The target is a DUF4783 domain-containing protein from Marinilabiliaceae.

Target sequence, possibly a single domain of the protein: MIFLLTPWWLLSQGVRQAPLPPQVVEAVRKGDVTRLTPYLNDKIELVLPGESGIFSKEQAHFILKNFFADNKVSSFQVLHYGTRQSATFAIGEYKCINEHYRIYFLVKTGKENRPLIHQIRIEKQE

Starting nanobody (VHH), numbered sequentially rather than by an antibody scheme: QVQLQESGGGLVQAGGSLRLSCAASGSIRGINYMGWYRQAPGKEREFVAGILSTGRTIYADSVKGRFTISRDNDTVYLQMNSLKPEDTAVYYCAAGYFSSYDDLSTIAYWGQGTQVTVSS

This is the structural model for those sequences.
């Protein structure tokens, strides 16, 4: 009977769920798709205004590059973090000069505990 | 942070009506979706009705014509008419920043729930 010299906080943390990497937040804050792209899963779902689907990492790179170019960022801030069983999500506010967007990131732990983005959703705020 | 408080649940006979309320408080700026979901024992949480900041409403097929969602300021209401035993569940208020009502992973805030029981 071994209950437990295991600290309960280790059992309660859900420690293998990956948060949104700080490098992703910084990449978005700078509109830097090149720094963002290594964090994309090989197949990634994008849900953007006027374009949605499952894309390769390379396709997603160019779609996001166009979004950043068309919508030059003035600020980006994470509003909410959440968790689901094997994933984490983050919701941020992406501000441009005349437009505001909400961005959702779904992050799952891939092989070797590497956090990868499996979904990005972008919705215009009116 | 946002807090959601449901009220108005209870026991009612089939064919009866109930009105649920959900008061939102806290940092509610930027919330552009509020909705109702329900969960019966042993089943998955399912969408019931939602309302966007634009005023547009959305209903699950199973409740269309019987339930009406409405909003007054920071309070959302669900008028439930012609209730059936199949409507028995815990009803949860939800709030989020996206219009994707059917993807529960995008819901930012949940209430604690209010029980609705419809007897035959």
């Amino acid at each position: 009977m071994i209950f437990l010299l295991t600290p309960w906080w280790l059992l309660s943390q859900g420690v293998r769920q990956a948060p949104l990497p700080p490098q992703v937040v910084e990449a978005v804050r700078k509109g830097d798709v090149t720094r963002l792209t290594p964090y994309l899963n090989d197949k990634i779902e994008l849900v953007l205004p006027g374009e949605s689907g499952i894309f390769s990492k390379e396709q997603a790179h160019f779609i996001l590059k166009n979004f950043f170019a068309d919508n030059k960022v003035s600020s980006f801030q994470v509003l909410h973090y959440g968790t689901r069983q094997s994933a984490t999500f983050a919701i941020g506010e992406y501000k441009c000069i005349n437009e505001h967007y909400r961005i959702y990131f779904l992050v799952k732990t891939g092989k070797e505990n590497r956090p990868l983005i499996h979904q990005i959703r972008i919705e215009k705020q009116e | 942070q946002v807090q959601l408080q449901e009220s108005g649940g209870g026991l009612v006979q089939a064919g009866g009506s109930l009105r649920l309320s959900c008061a939102a408080s806290g940092s509610i700026r930027g919330i552009n979706y509020m909705g109702w979901y329900r969960q019966a024992p042993g089943k998955e949480r399912e969408f019931v009705a939602g309302i966007l900041s634009t005023g547009r409403t959305i209903y699950a097929d199973s409740v269309k014509g019987r339930f009406t969602i409405s909003r007054d300021n920071d309070t959302v209401y669900l008028q439930m008419n012609s209730l059936k035993p199949e409507d028995t569940a815990v009803y949860y208020c939800a709030a989020g920043y996206f219009s994707s009502y059917d993807d529960l992973s995008t819901i930012a805030y949940w209430g604690q729930g209010t029980q609705v029981t419809v007897s035959s």

All structures and binding outcomes described here were predicted by computation, and none was measured in an assay.

The first mutant carried S105->D in the nanobody's CDR3, and predicted affinity rose. The serine had hydrogen-bonded to target Y104 through both side chain and backbone. The aspartate instead lay against target R84 and formed a salt bridge with it. Engaging this arginine, a natural partner for a carboxylate, apparently outweighed the lost bonds. The mutant became the parent sequence, the design on which further mutations were made.

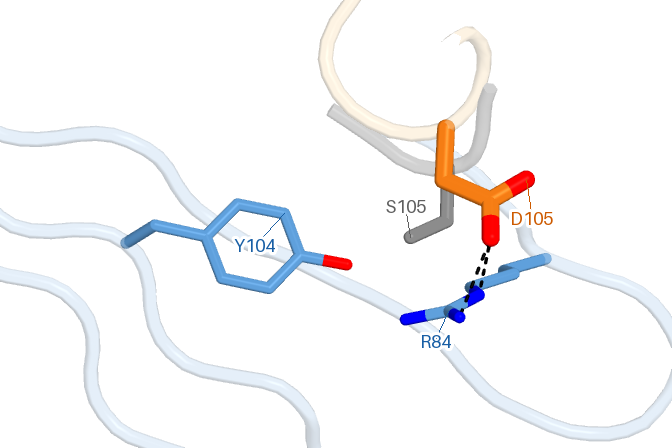
Binder mutation S105->D near target R84 and Y104, with the old side chain in gray, the new one in orange and target residues in blue. Only one of the repeated predictions is pictured each time, with dashes for its possible hydrogen bonds; a bond that most other predictions lack is treated as absent in the text.

S99->T, also in CDR3, produced a large predicted loss. The serine's hydroxyl and backbone had both hydrogen-bonded to target E123, whereas the mutant could not be placed reliably on the target. Threonine keeps the hydroxyl but adds a methyl group next to the backbone, which may have been hard to accommodate in this binding arrangement. The parent sequence was kept.

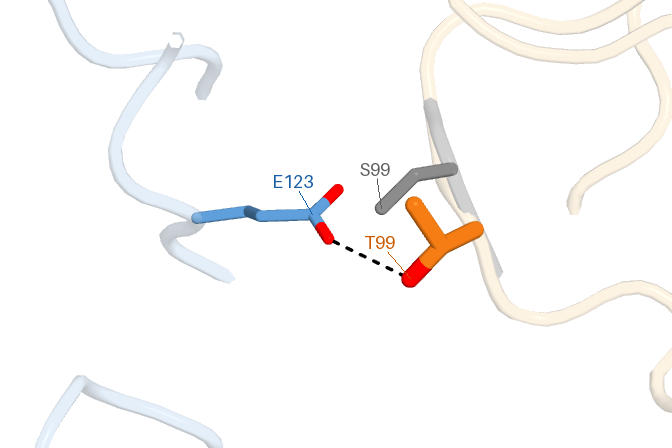
Binder mutation S99->T, shown with target E123.

With T54->D in CDR2, predicted affinity fell sharply. The threonine had only grazed target E126, and no dependable complex emerged with aspartate. A new negative charge near a glutamate could be repulsive, although so marginal a contact does little to explain the size of the loss. The mutation was dropped.

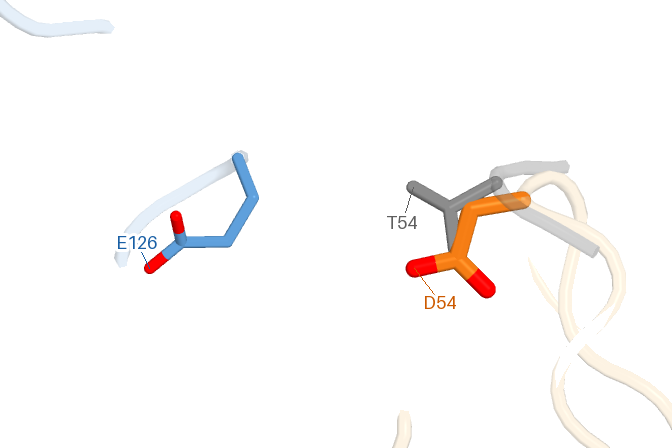
Binder mutation T54->D, shown with target E126.

The next mutant combined T106->I and A108->V in CDR3 and gave a large predicted gain. Where T106 had rested on target Y104 alone, isoleucine reached G82, T83 and F89 as well. Valine at 108 lay against target H80, as alanine had. The nanobody also shifted: its R29 formed a salt bridge with target E93 while approaching the like-charged K95, and its I31 met H80. Binder Y97 left target L79, and binder F98 left I91 and R102.

Larger nonpolar side chains plausibly suited this strand surface, where aromatic rings lie near a glycine that leaves room for a neighbor. Neither mutation was tested alone, however, so the credit could not be divided. Both entered the parent sequence.

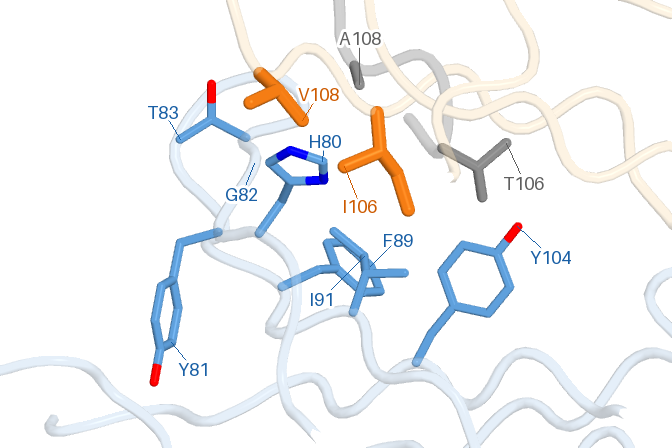
Binder mutations T106->I and A108->V, shown with target H80, Y81, G82, T83, F89, I91 and Y104.

A large predicted loss followed V108->P in CDR3. Valine had rested against target H80, but the proline mutant had no trustworthy placement. Proline restricts the backbone and lacks an amide hydrogen, so it may have distorted the stretch of loop running along the target's strand. Valine stayed.

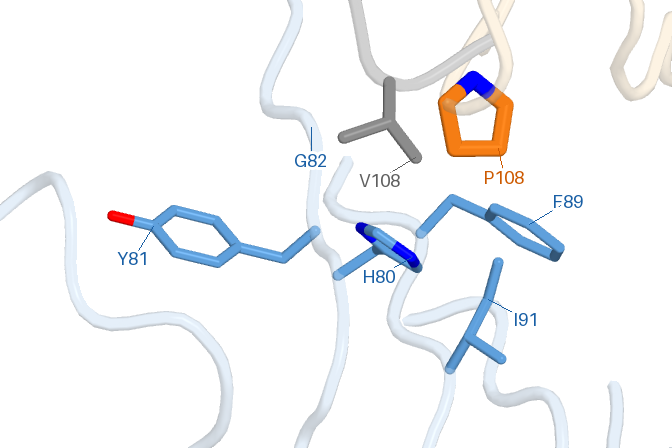
Binder mutation V108->P, shown with target H80, Y81, G82, F89 and I91.

In CDR1, R29->Y lowered predicted affinity steeply. The arginine had paired with target E93, despite the nearby positive charge of K95. The mutant bound in a different orientation, with the backbone of Y29 hydrogen-bonded to target Y104. Losing the salt bridge may have unsettled the earlier arrangement, but so broad a rearrangement was hard to trace to one contact. Arginine was retained.

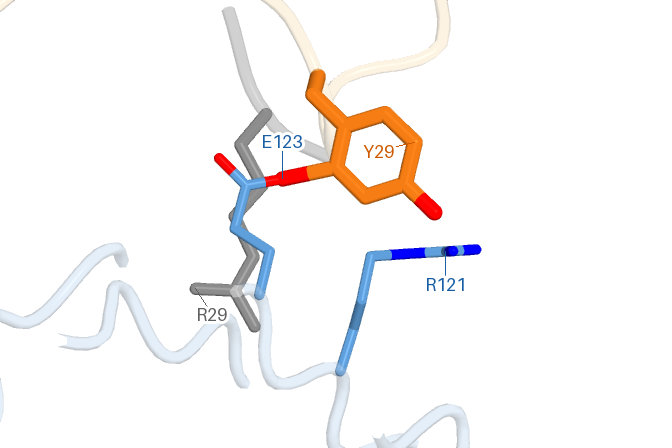
Binder mutation R29->Y, with the old binder laid onto the new pose and target R121 and E123 drawn.

S99->T was then made in the current parent sequence, and predicted affinity rose. In this background, S99 had hydrogen-bonded to target R121 and E123. Threonine gave up those bonds and settled against target Y104, while neighboring binder S100 gained a hydrogen bond and close contact with E123.

The same mutation had caused a large predicted loss before positions 106 and 108 changed. The shift that came with those changes probably let the extra methyl group meet the aromatic ring, showing how much a substitution can depend on its background. T99 was carried forward.

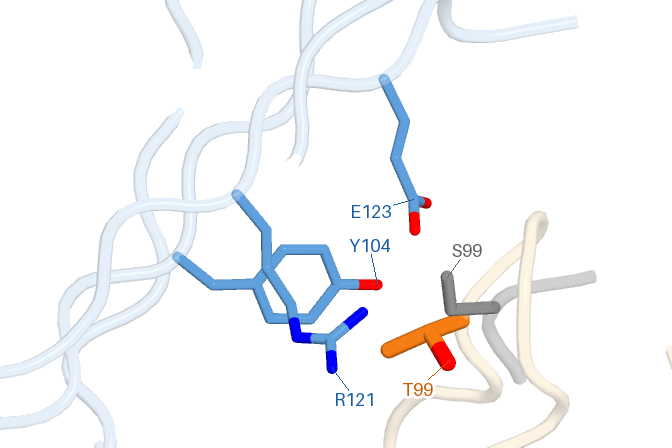
Binder mutation S99->T, shown with target Y104, R121 and E123.

Y109->F, at the end of CDR3, left predicted affinity essentially unchanged. Both rings lay against target H80, suggesting that the tyrosine hydroxyl contributed little. The parent sequence kept its tyrosine.

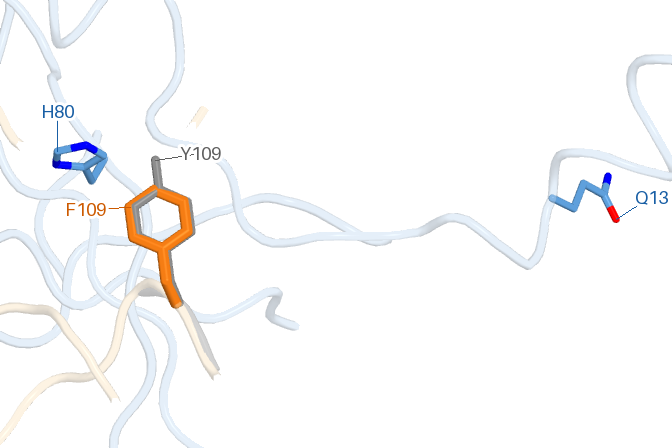
Binder mutation Y109->F, shown with target Q13 and H80.

Changing binder L104->I in CDR3 brought neither a predicted gain nor a loss. Each isomer leaned on target R84, whose side chain offers a hydrocarbon stretch below its charged tip. That contact seemed indifferent to where the binder's side chain branched, and leucine remained.

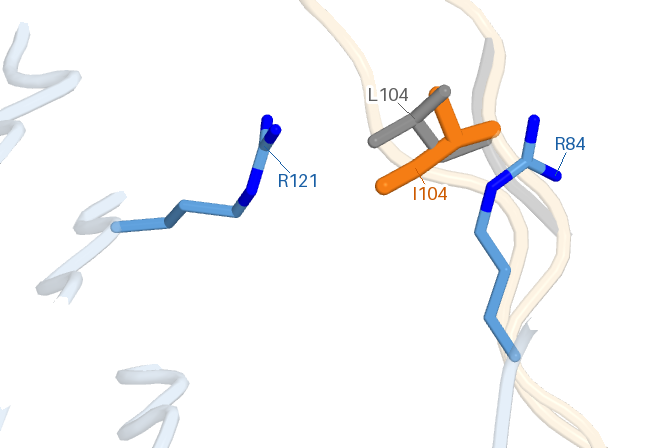
Binder mutation L104->I, shown with target R84 and R121.

Predicted affinity fell a long way with V108->F in CDR3. Valine had touched only target H80, while phenylalanine spread across Y81, G82, F89 and I91 too. The nanobody moved, and binder Y97 lost its hydrogen bond to H80 and its packing against H80 and R102. Binder Y109 and the backbone of R29 gained hydrogen bonds to H80, but R29 also came near the positive charge of target R102. The bulky ring seemed to win its contacts by displacing more valuable ones, and it was not adopted.

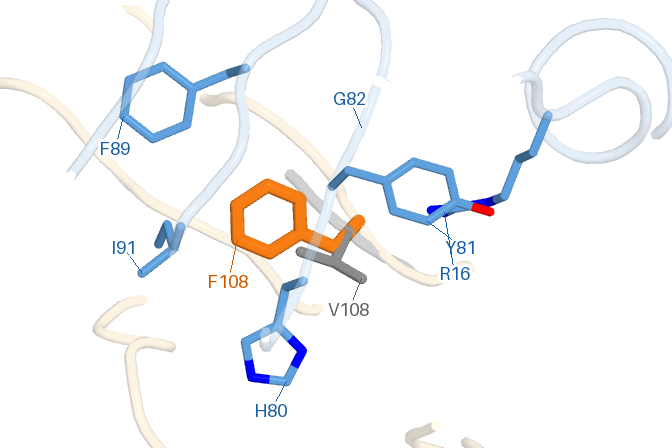
Binder mutation V108->F, shown with target R16, H80, Y81, G82, F89 and I91.

The CDR3 mutation Y101->N made no appreciable difference to predicted affinity. Tyrosine had lain against target V47 and E123. The smaller asparagine found no consistent partner, and binder S100 also lost its packing against E123. These contacts appeared dispensable, but their removal offered no advantage, so the parent sequence stood.

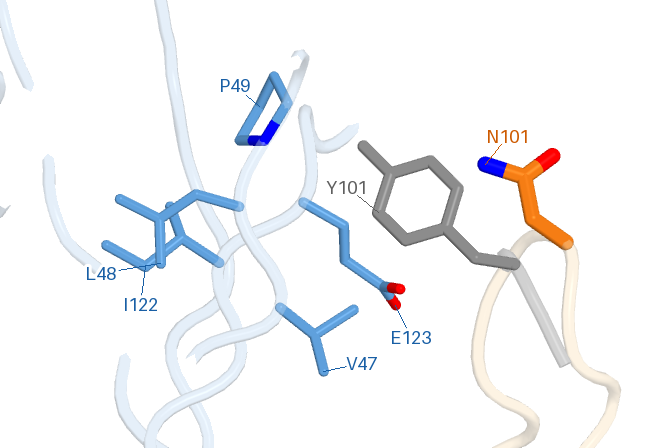
Binder mutation Y101->N, shown with target V47, L48, P49, I122 and E123.

Predicted affinity also held steady with I31->N in CDR1. Isoleucine had packed against target H80, which asparagine only brushed, and binder Y109 lost contact with that histidine. Meanwhile, binder Y101 reached target P49, and binder D102 packed against R121 while nearing the like-charged E45. These changes may have offset one another, or each may have mattered little. Isoleucine was kept.

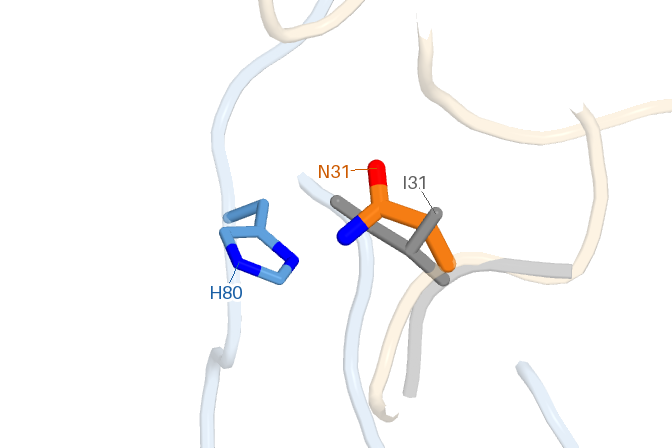
Binder mutation I31->N, shown with target H80.

T99->L in CDR3 resulted in a predicted loss. Leucine preserved threonine's contact with target Y104 and extended to R121, but binder S100 lost its hydrogen bonds and packing with target E123. The longer side chain probably pushed the adjoining part of the loop away from the glutamate. Threonine remained in the parent sequence.

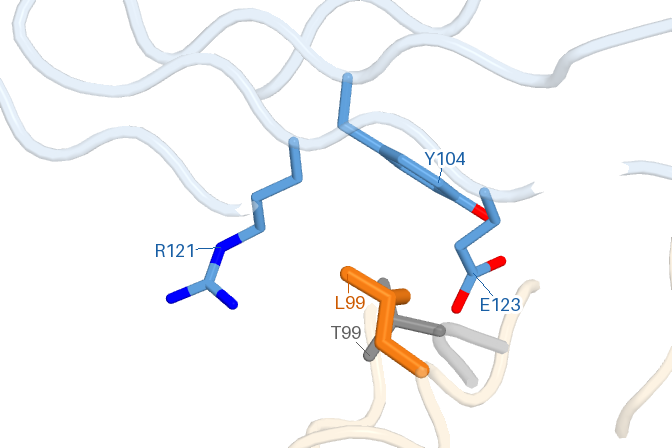
Binder mutation T99->L, shown with target Y104, R121 and E123.

For Y97->K in CDR3, the predicted loss was large. The tyrosine had hydrogen-bonded to target H80 and nestled among H80, I91, R102 and Y104. With lysine, no convincing complex was modelled. A flexible, positively charged chain would be a poor replacement for a broad ring here, especially beside an arginine. The mutant was set aside.

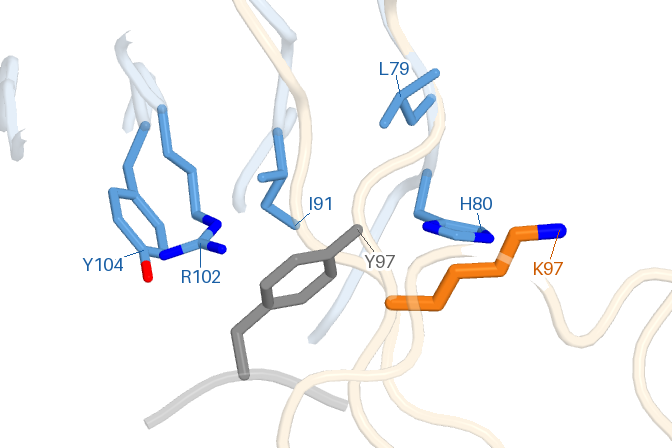
Binder mutation Y97->K, with the mutant laid onto the earlier design's pose and target L79, H80, I91, R102 and Y104 drawn.

S100->V and I107->N were introduced together in CDR3, and predicted affinity dropped sharply. S100 had held target E123 through side-chain and backbone hydrogen bonds, and the backbone of I107 had bonded to that of target T83. The mutant's position on the target could not be resolved with confidence. Valine lacks the hydroxyl that bonded to E123, while asparagine favors an extended backbone less than isoleucine does. Either mutation or both could have been responsible, and neither was kept.

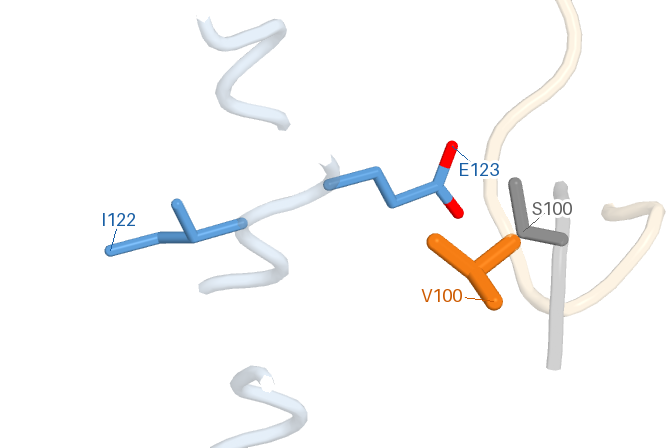
Binder mutation S100->V, with the mutant laid onto the earlier design's pose and target I122 and E123 drawn.

D105->Q in CDR3 left predicted affinity about where it was. The aspartate's salt bridge with target R84 gave way to a backbone hydrogen bond with the same residue. A negative charge was thus apparently unnecessary in this background, where another polar link to R84 served about as well. The parent sequence retained aspartate.

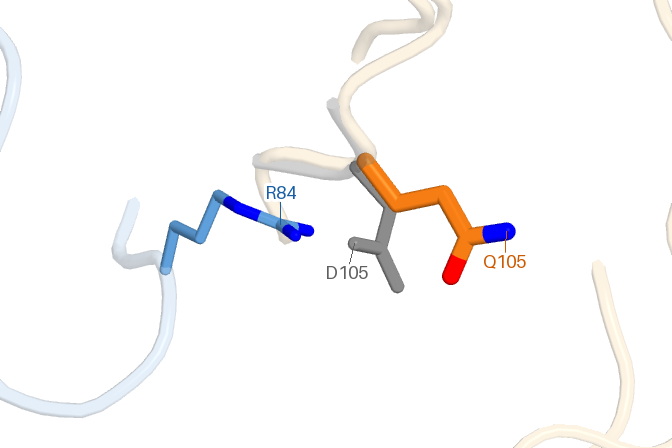
Binder mutation D105->Q, shown with target R84.

The CDR3 mutation T99->R led to a large predicted loss. Arginine still touched target Y104 and added a hydrogen bond to Q119, but it also lay against the like-charged R121. Binder Y101 gained contact with R121, and binder L104 with target F89, yet S100 again lost its hold on E123. As with leucine, a long side chain seemed to pry S100 away, and charge repulsion may have deepened the loss. The mutation was discarded.

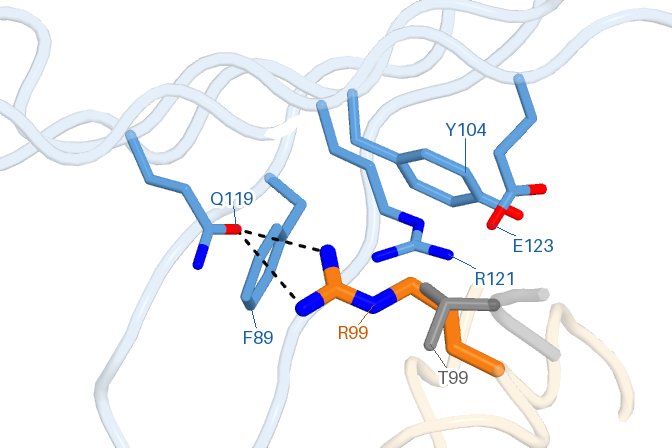
Binder mutation T99->R, shown with target F89, Y104, Q119, R121 and E123.

The best design overall was the parent sequence carrying S99->T, S105->D, T106->I and A108->V. It showed a large predicted gain over the starting nanobody, and its interface was modelled with confidence.

Final sequence: QVQLQESGGGLVQAGGSLRLSCAASGSIRGINYMGWYRQAPGKEREFVAGILSTGRTIYADSVKGRFTISRDNDTVYLQMNSLKPEDTAVYYCAAGYFTSYDDLDIIVYWGQGTQVTVSS

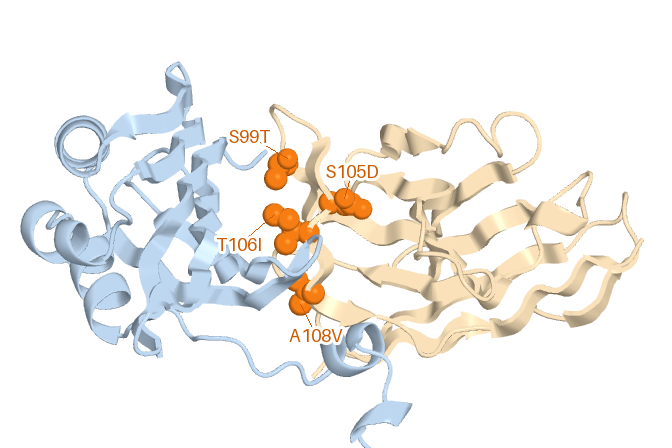
The whole final complex, with the target in pale blue, the binder in pale orange and the side chains that differ from the start as orange spheres.

Taken together, the predictions favored a CDR3 laid across the target's strands, with an aromatic residue at binder position 97 against target H80, I91, R102 and Y104. They favored isoleucine at 106 over target G82, F89 and Y104, together with a compact valine at 108 against H80. Between these, the backbone of binder I107 paired with target T83. Once that arrangement was in place, position 99 did best with a small threonine against target Y104, leaving binder S100 free to hydrogen-bond to E123.

Around this core, the modelled complex had salt bridges from binder D105 to target R84 and from binder D102 to target R121, although glutamine served about equally at 105. Binder positions 31, 101, 104 and 109 each tolerated the one substitution tried.

The predictions disfavored proline or a bulky ring at binder position 108, long side chains at 99, lysine at 97, aspartate at 54, tyrosine in place of R29, and the combination of V100 with N107. Additional contacts did not raise predicted affinity when they came at the expense of those made by binder Y97 or S100.